Biochemist: A tryptophan on the last helix of primate interleukin-24, one turn from a lysine, marks the site for this 68-residue minibinder.

The target is: MASRMRMATLTCLSLLLLWIQVPGAQGQKFQFGPCQVKGVVPQKLWEAFWAVKDTMQAQDNVTSVRLLHQEVLQNVSAAESCYLVHSLLEFYLKTVFKNYHDRTAEVRTLKSFSTLANNFILIVSQLQPSQENEMFAIRDSAHRRFLLFRRAFKQLDMEAALTKALGEVDVLLTWMQKFYKF

The starting binder is: QSFAEQLEVLSVFIDEALGDPEFAASYREVKAEYERAKAAGEESEEQVQRRYLFNVVPDLLFYFRMNQ

Co-folded model of the target and the binder:
Amino acid sequence: MASRMRMATLTCLSLLLLWIQVPGAQGQKFQFGPCQVKGVVPQKLWEAFWAVKDTMQAQDNVTSVRLLHQEVLQNVSAAESCYLVHSLLEFYLKTVFKNYHDRTAEVRTLKSFSTLANNFILIVSQLQPSQENEMFAIRDSAHRRFLLFRRAFKQLDMEAALTKALGEVDVLLTWMQKFYKF
Amino acid sequence: QSFAEQLEVLSVFIDEALGDPEFAASYREVKAEYERAKAAGEESEEQVQRRYLFNVVPDLLFYFRMNQ
Repeated sequence: MASRMRMATLTCLSLLLLWIQVPGAQGQKFQFGPCQVKGVVPQKLWEAFWAVKDTMQAQDNVTSVRLLHQEVLQNVSAAESCYLVHSLLEFYLKTVFKNYHDRTAEVRTLKSFSTLANNFILIVSQLQPSQENEMFAIRDSAHRRFLLFRRAFKQLDMEAALTKALGEVDVLLTWMQKFYKF
Repeated sequence: QSFAEQLEVLSVFIDEALGDPEFAASYREVKAEYERAKAAGEESEEQVQRRYLFNVVPDLLFYFRMNQ
């Protein structure tokens, strides 16, 4: 009962997300603290993931484990967000998408994840996290959050970890959207 | 589906998610901005409503995914 209601709720919210569109306004951007990202909009990210969402989430057989759990993403400050999003997107690009691409022949999912990867590259190319000493405590806090995520990933075998990480892209995108400004 | 109908469905989800302090804080800000924009009258009612949904729906999805 509760599990079926949760799935219906998630489906309803996902459909509403696809239906809602903000008319193109000049200057729309992600603002991750001091880091500004233009030219990538949440709708394009969601459309790419939506094509593979059910496939990836149905393949996740280890539902008791969450990679992007509360200690990773809850109460992230604006200052932390640039460091954290940079680390998470780099990991998706260099580990998750790369290893999935190397292990699968399914054309439809590869195309969707290539689209996601291209957009993540555009985001990462515009992130310039500060390397100044005054930011070391904030950088280190964001890094500790990232290490929790990476440790959870490494506790699973690679196939299960990749499937779970790809299925959790909706969590990642909802968190990133908190920083999208008009 | 009308905005009023969408709100009716969302109100059930919002009521549950309000028990989470992070969602509650975010929702308070989103609702305050919705009310300010509506009162200002500088945007169409439809634009204000779409921005409200754009901000609320991802926060709800985040809450329900994190508590799955």

Structural biologist: All structures and outcomes here are computed, with no experimental check.

Biochemist: Take F62R. On the binder's third helix, F62 rests against target L73, T174, W175 and K178.

Structural biologist: It is predicted to be severely damaging. No reliable pose emerges, probably because a positive charge suits neither that largely nonpolar patch nor the neighboring lysine.

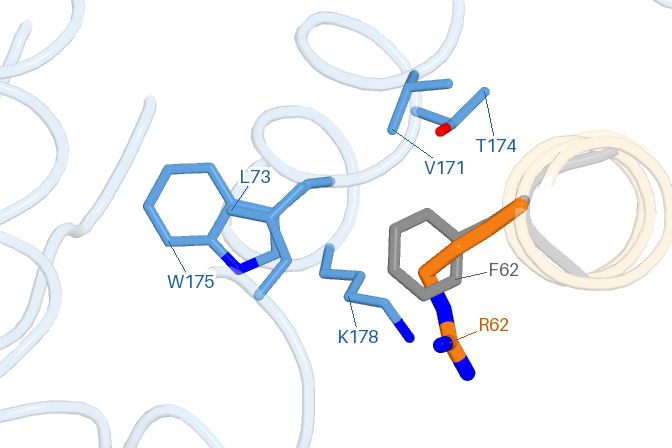
F62R overlaid on the earlier pose near target L73, W175 and K178, with the old side chain gray, the new one orange and target residues blue. In every panel, a dashed line is a polar contact in that particular model; the text counts only contacts that most of the models share.

Biochemist: And F54T+F62Y? On the same helix, F54 contacts target I20, V22, P42, Q177, Y180 and F182.

Structural biologist: Predicted affinity is lower, and the pose is uncertain. Losing the ring at 54 or adding a hydroxyl at 62 could each be responsible.

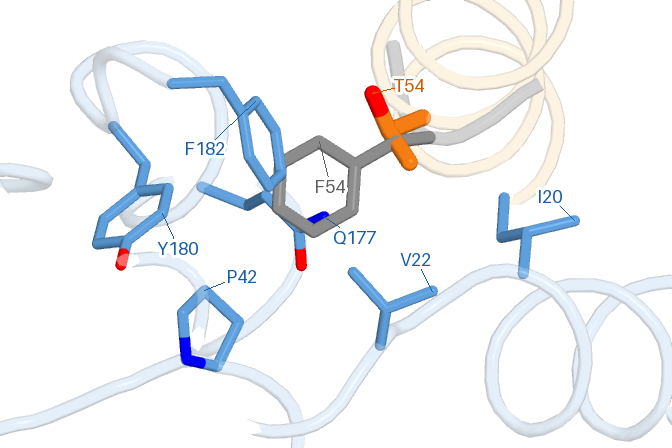
F54T beside target I20, V22, P42 and F182.

Biochemist: What about L53W, where the leucine meets target I20?

Structural biologist: That is predicted to be tolerated. Tryptophan only grazes I20, so the extra bulk seems to add little.

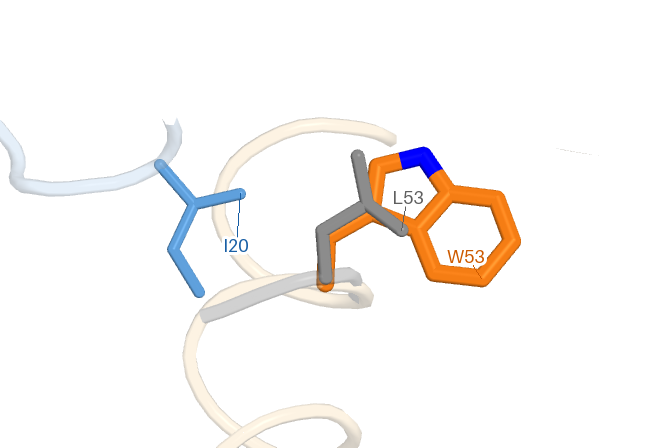
L53W beside target I20.

Biochemist: Consider S26D+P58S. S26, on the second helix, has no lasting target contact; P58, on the third, touches target L17 and Q177.

Structural biologist: Predicted affinity is much higher, making this variant the running best. D26 forms a salt bridge with target K178, and S58 keeps the Q177 contact. Binder F54 now reaches L17, and binder N55 hydrogen-bonds to Q177. Both charge pairing and relief of a proline within a helix could contribute.

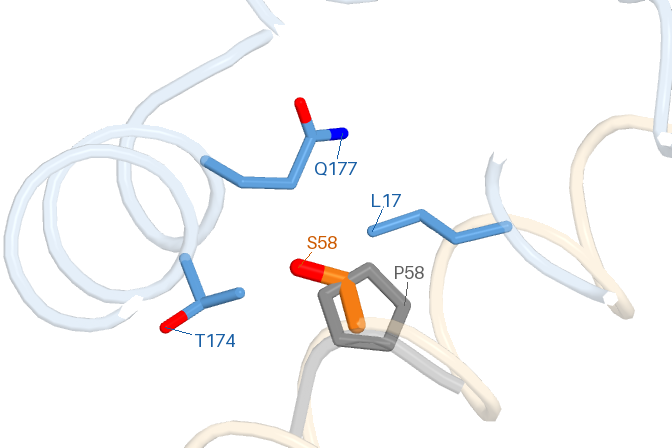
P58S near target L17, T174 and Q177.

Biochemist: How does M66R fare? The methionine lies against target H69 and Q70, with a backbone hydrogen bond to the target's own R66.

Structural biologist: It is predicted to be very damaging. The new arginine contacts target Q70 and V171 but leaves H69. A flexible, uncharged side chain may fit better here.

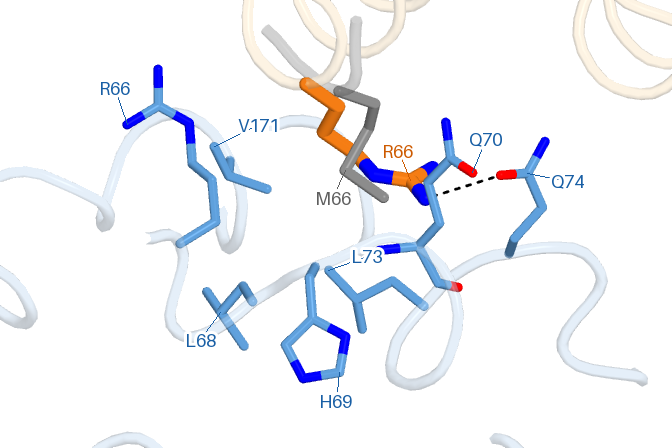
M66R near target R66, H69, Q70 and V171.

Biochemist: Then E29S+R65H? Binder E29 brushes target K181. Binder R65 contacts target L10 and V171, salt-bridges to D170 and sits near the like-charged R66.

Structural biologist: Predicted affinity hardly moves, so neither replacement is kept. S29 has no stable contact, while H65 touches L10, V171 and T174. Losing the salt bridge may be offset by less repulsion from R66.

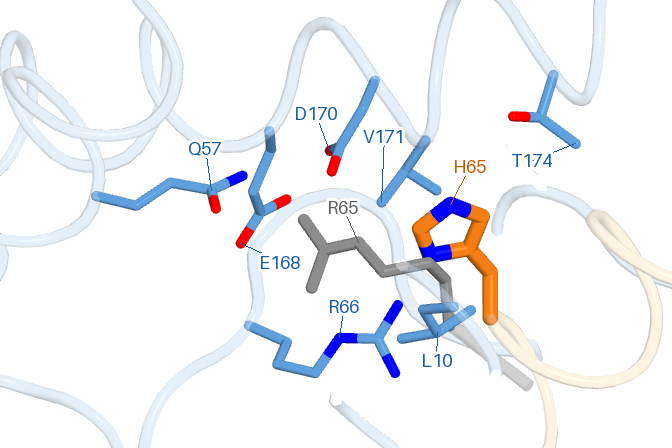
R65H near target L10, R66, D170 and V171.

Biochemist: What of D59A? That aspartate pairs with target K178.

Structural biologist: The replacement is predicted to be tolerated, without gain. Alanine makes no steady contact, but binder E22 picks up a salt bridge to K178, perhaps compensating.

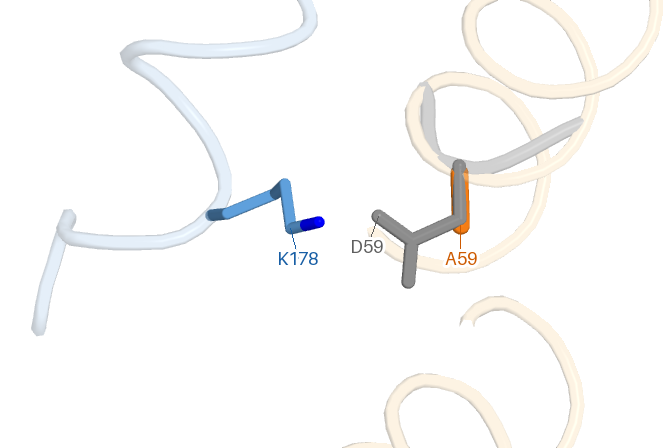
D59A beside target K178.

Biochemist: And F54I? The ring currently lies among target L17, I20, V22, P42, Q43, Q177 and F182.

Structural biologist: Predicted affinity is far lower. Isoleucine keeps I20, V22 and F182 and adds Q21, but loses the rest. Being hydrophobic is apparently insufficient; the pocket seems to need the ring's reach.

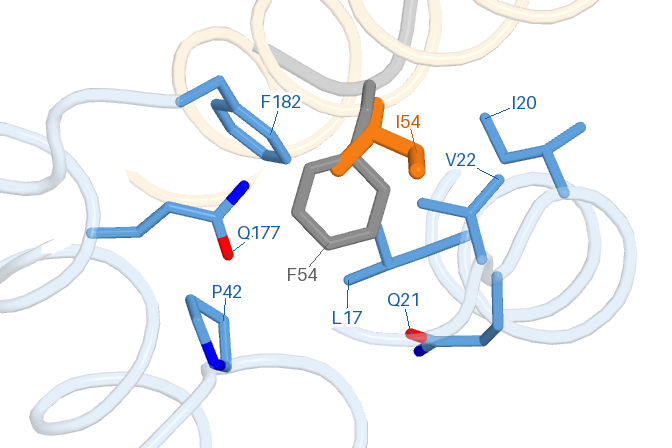
F54I among target L17, I20, V22, P42 and Q177.

Biochemist: What happens with E22L? This second-helix glutamate touches target Q74 and N75 and hydrogen-bonds to the N75 backbone.

Structural biologist: That is predicted to be highly damaging. Leucine touches the same residues, but its side chain cannot hydrogen-bond, a likely drawback against this polar loop.

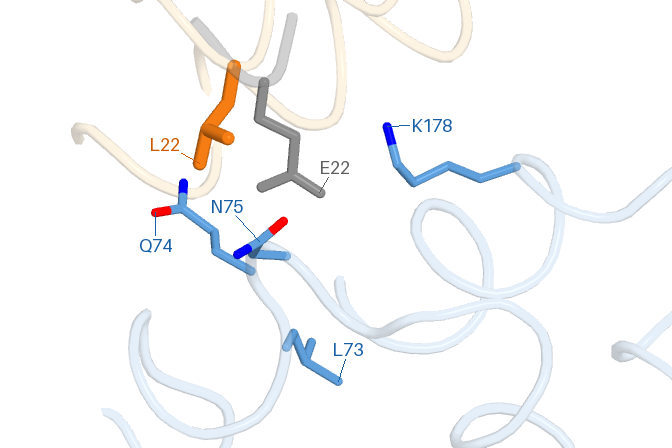
E22L near target Q74, N75 and K178.

Biochemist: Take D26E, where the aspartate is salt-bridged to target K178.

Structural biologist: Here predicted affinity is much lower. Glutamate keeps the bridge, yet binder D59 loses its own to K178, and binder N55 loses its hydrogen bond to Q177. The longer side chain may disturb the surrounding polar network.

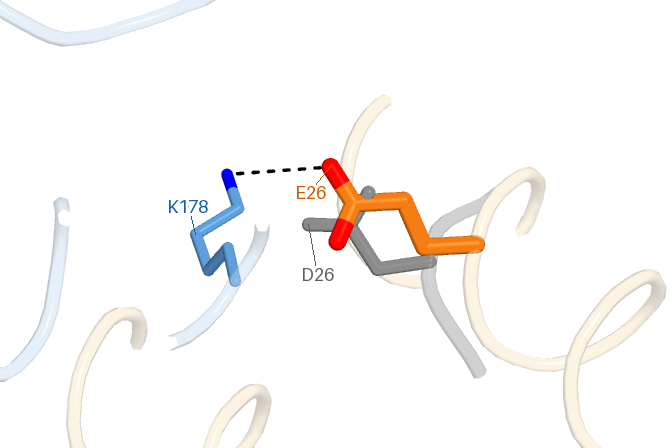
D26E beside target K178.

Biochemist: How about V57T? On the third helix, the valine sits against target L13, L16 and L17.

Structural biologist: It is predicted to be advantageous and joins S26D+P58S in the running best. The similarly shaped threonine touches the same leucines, and binder E16 gains a salt bridge with target R6. The local contacts don't explain why a hydroxyl helps.

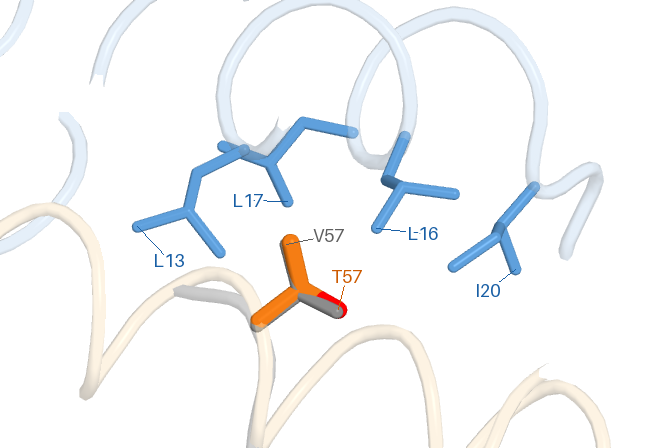
V57T against target L13, L16 and L17.

Biochemist: And F13M, on the first helix? The phenylalanine covers target T9, C12 and L13.

Structural biologist: Predicted affinity is essentially unchanged, and F13 stays. Methionine covers the same residues, suggesting that aromaticity is dispensable here.

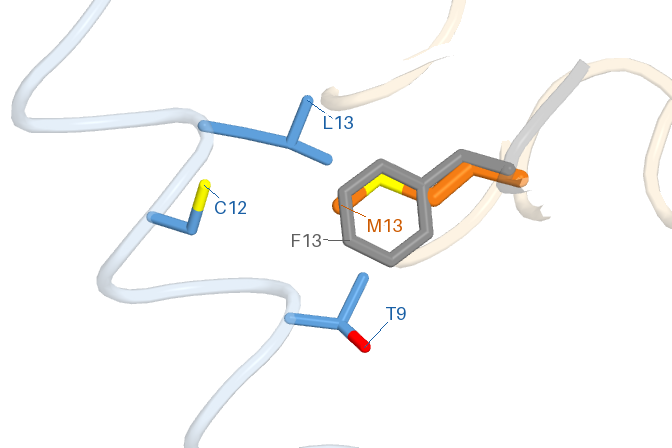
F13M against target T9, C12 and L13.

Biochemist: What about F13M+Q47T? Binder Q47, on the third helix, has no regular target contact.

Structural biologist: The pair is predicted to be tolerated, though it isn't adopted. M13 loses target C12, and T47 touches target P23. These contacts may be too peripheral to matter much.

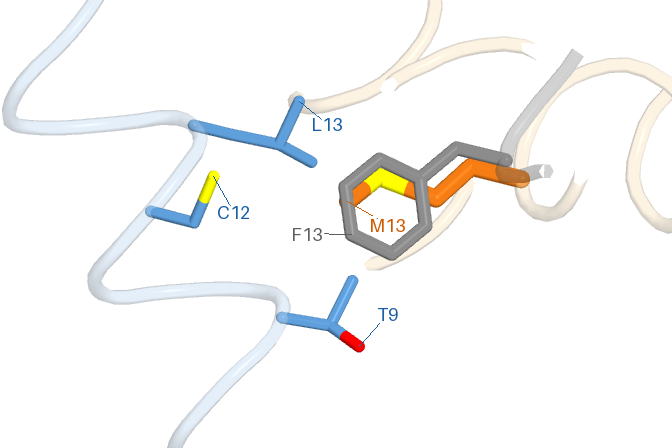
F13M, in the paired variant, near target T9, C12 and L13.

Biochemist: Consider R50V+R65T. Binder R50 skims target I20, Q21 and V22, while R65 has its D170 salt bridge, its L10 and V171 contacts and a hydrogen bond to the G167 backbone.

Structural biologist: This variant is predicted to be damaging. V50 touches target F182. T65 keeps V171 and makes a backbone hydrogen bond to target R66, but loses L10, G167 and D170. The histidine variant also lacked the salt bridge, so lost packing or the replacement at 50 may be the likelier cause.

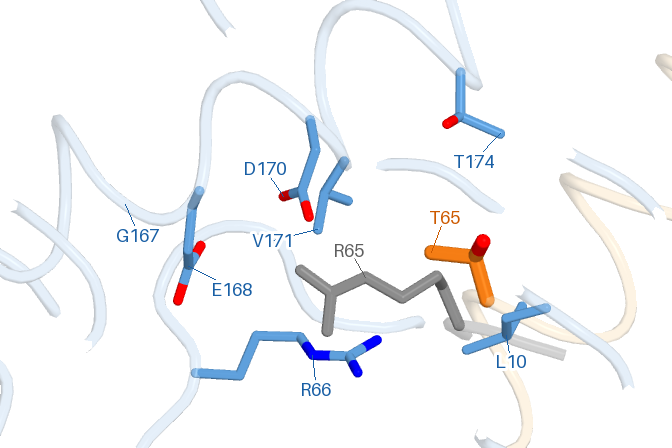
R65T near target L10, R66, D170 and V171.

Biochemist: And E45A+S58P? Binder E45 makes no steady target contact, and S58 touches target Q177.

Structural biologist: Predicted affinity is sharply lower. A45 stays clear of the target too. Proline contacts target L17 and Q177, while binder F54 loses L17 and Q43. I suspect the proline, which may distort the helix, though its effect isn't isolated.

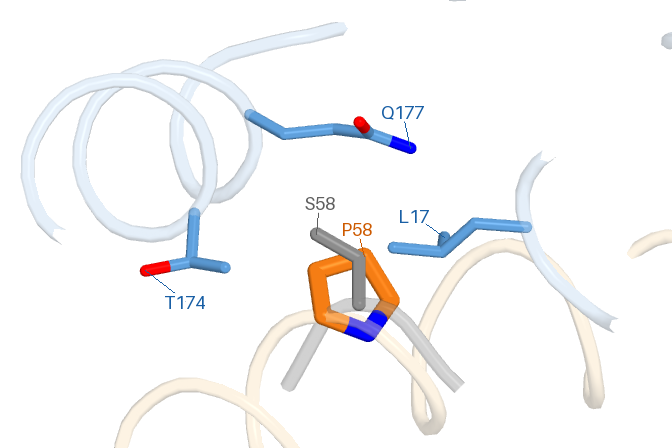
S58P near target L17, T174 and Q177.

Biochemist: What about M66Y? The methionine now contacts target H69, Q70 and Q74.

Structural biologist: It is predicted to be strongly damaging. Tyrosine keeps those neighbors, adds L68 and hydrogen-bonds to the L68 and H69 backbone. The added contacts don't account for the result; perhaps a rigid ring fits poorly.

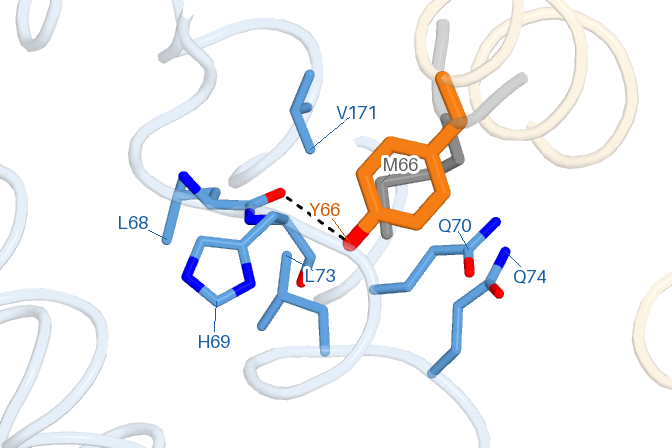
M66Y near target L68, H69, Q70 and Q74.

Biochemist: Which design comes out best overall?

Structural biologist: The one carrying S26D+P58S+V57T, with a confidently modelled interface and much higher predicted affinity than the start.

Its sequence is: QSFAEQLEVLSVFIDEALGDPEFAADYREVKAEYERAKAAGEESEEQVQRRYLFNVTSDLLFYFRMNQ

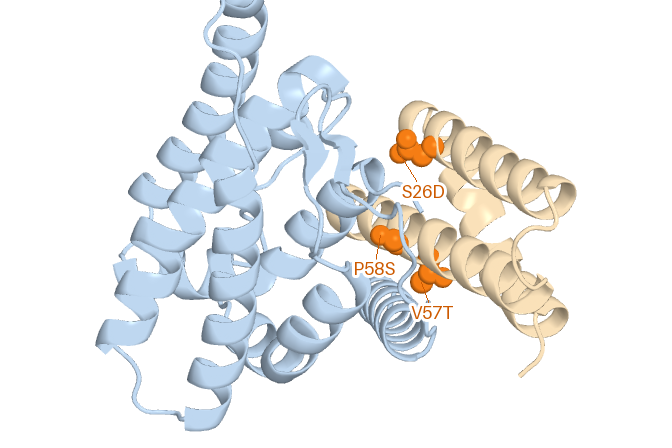
The final complex, with the target pale blue, the binder pale orange and side chains that differ from the start as orange spheres.

Biochemist: So what does this target want from a binder?

Structural biologist: The predictions favor a largely nonpolar third-helix face, with F54 reaching between target L17, V22 and P42, F62 against target W175, and flexible M66 by target H69 and Q70. Binder L60, L61 and F64 also pack against target L13, though they remain untested. Threonine is preferred to valine at 57, and serine probably to proline at 58.

On the second helix, they favor a hydrogen-bonding glutamate at 22 and a short aspartate at 26, facing target K178. Binder positions 13, 53 and 59 allow some latitude. The replacements to avoid are arginine at 62 or 66, tyrosine at 66, isoleucine at 54, leucine at 22 and glutamate at 26.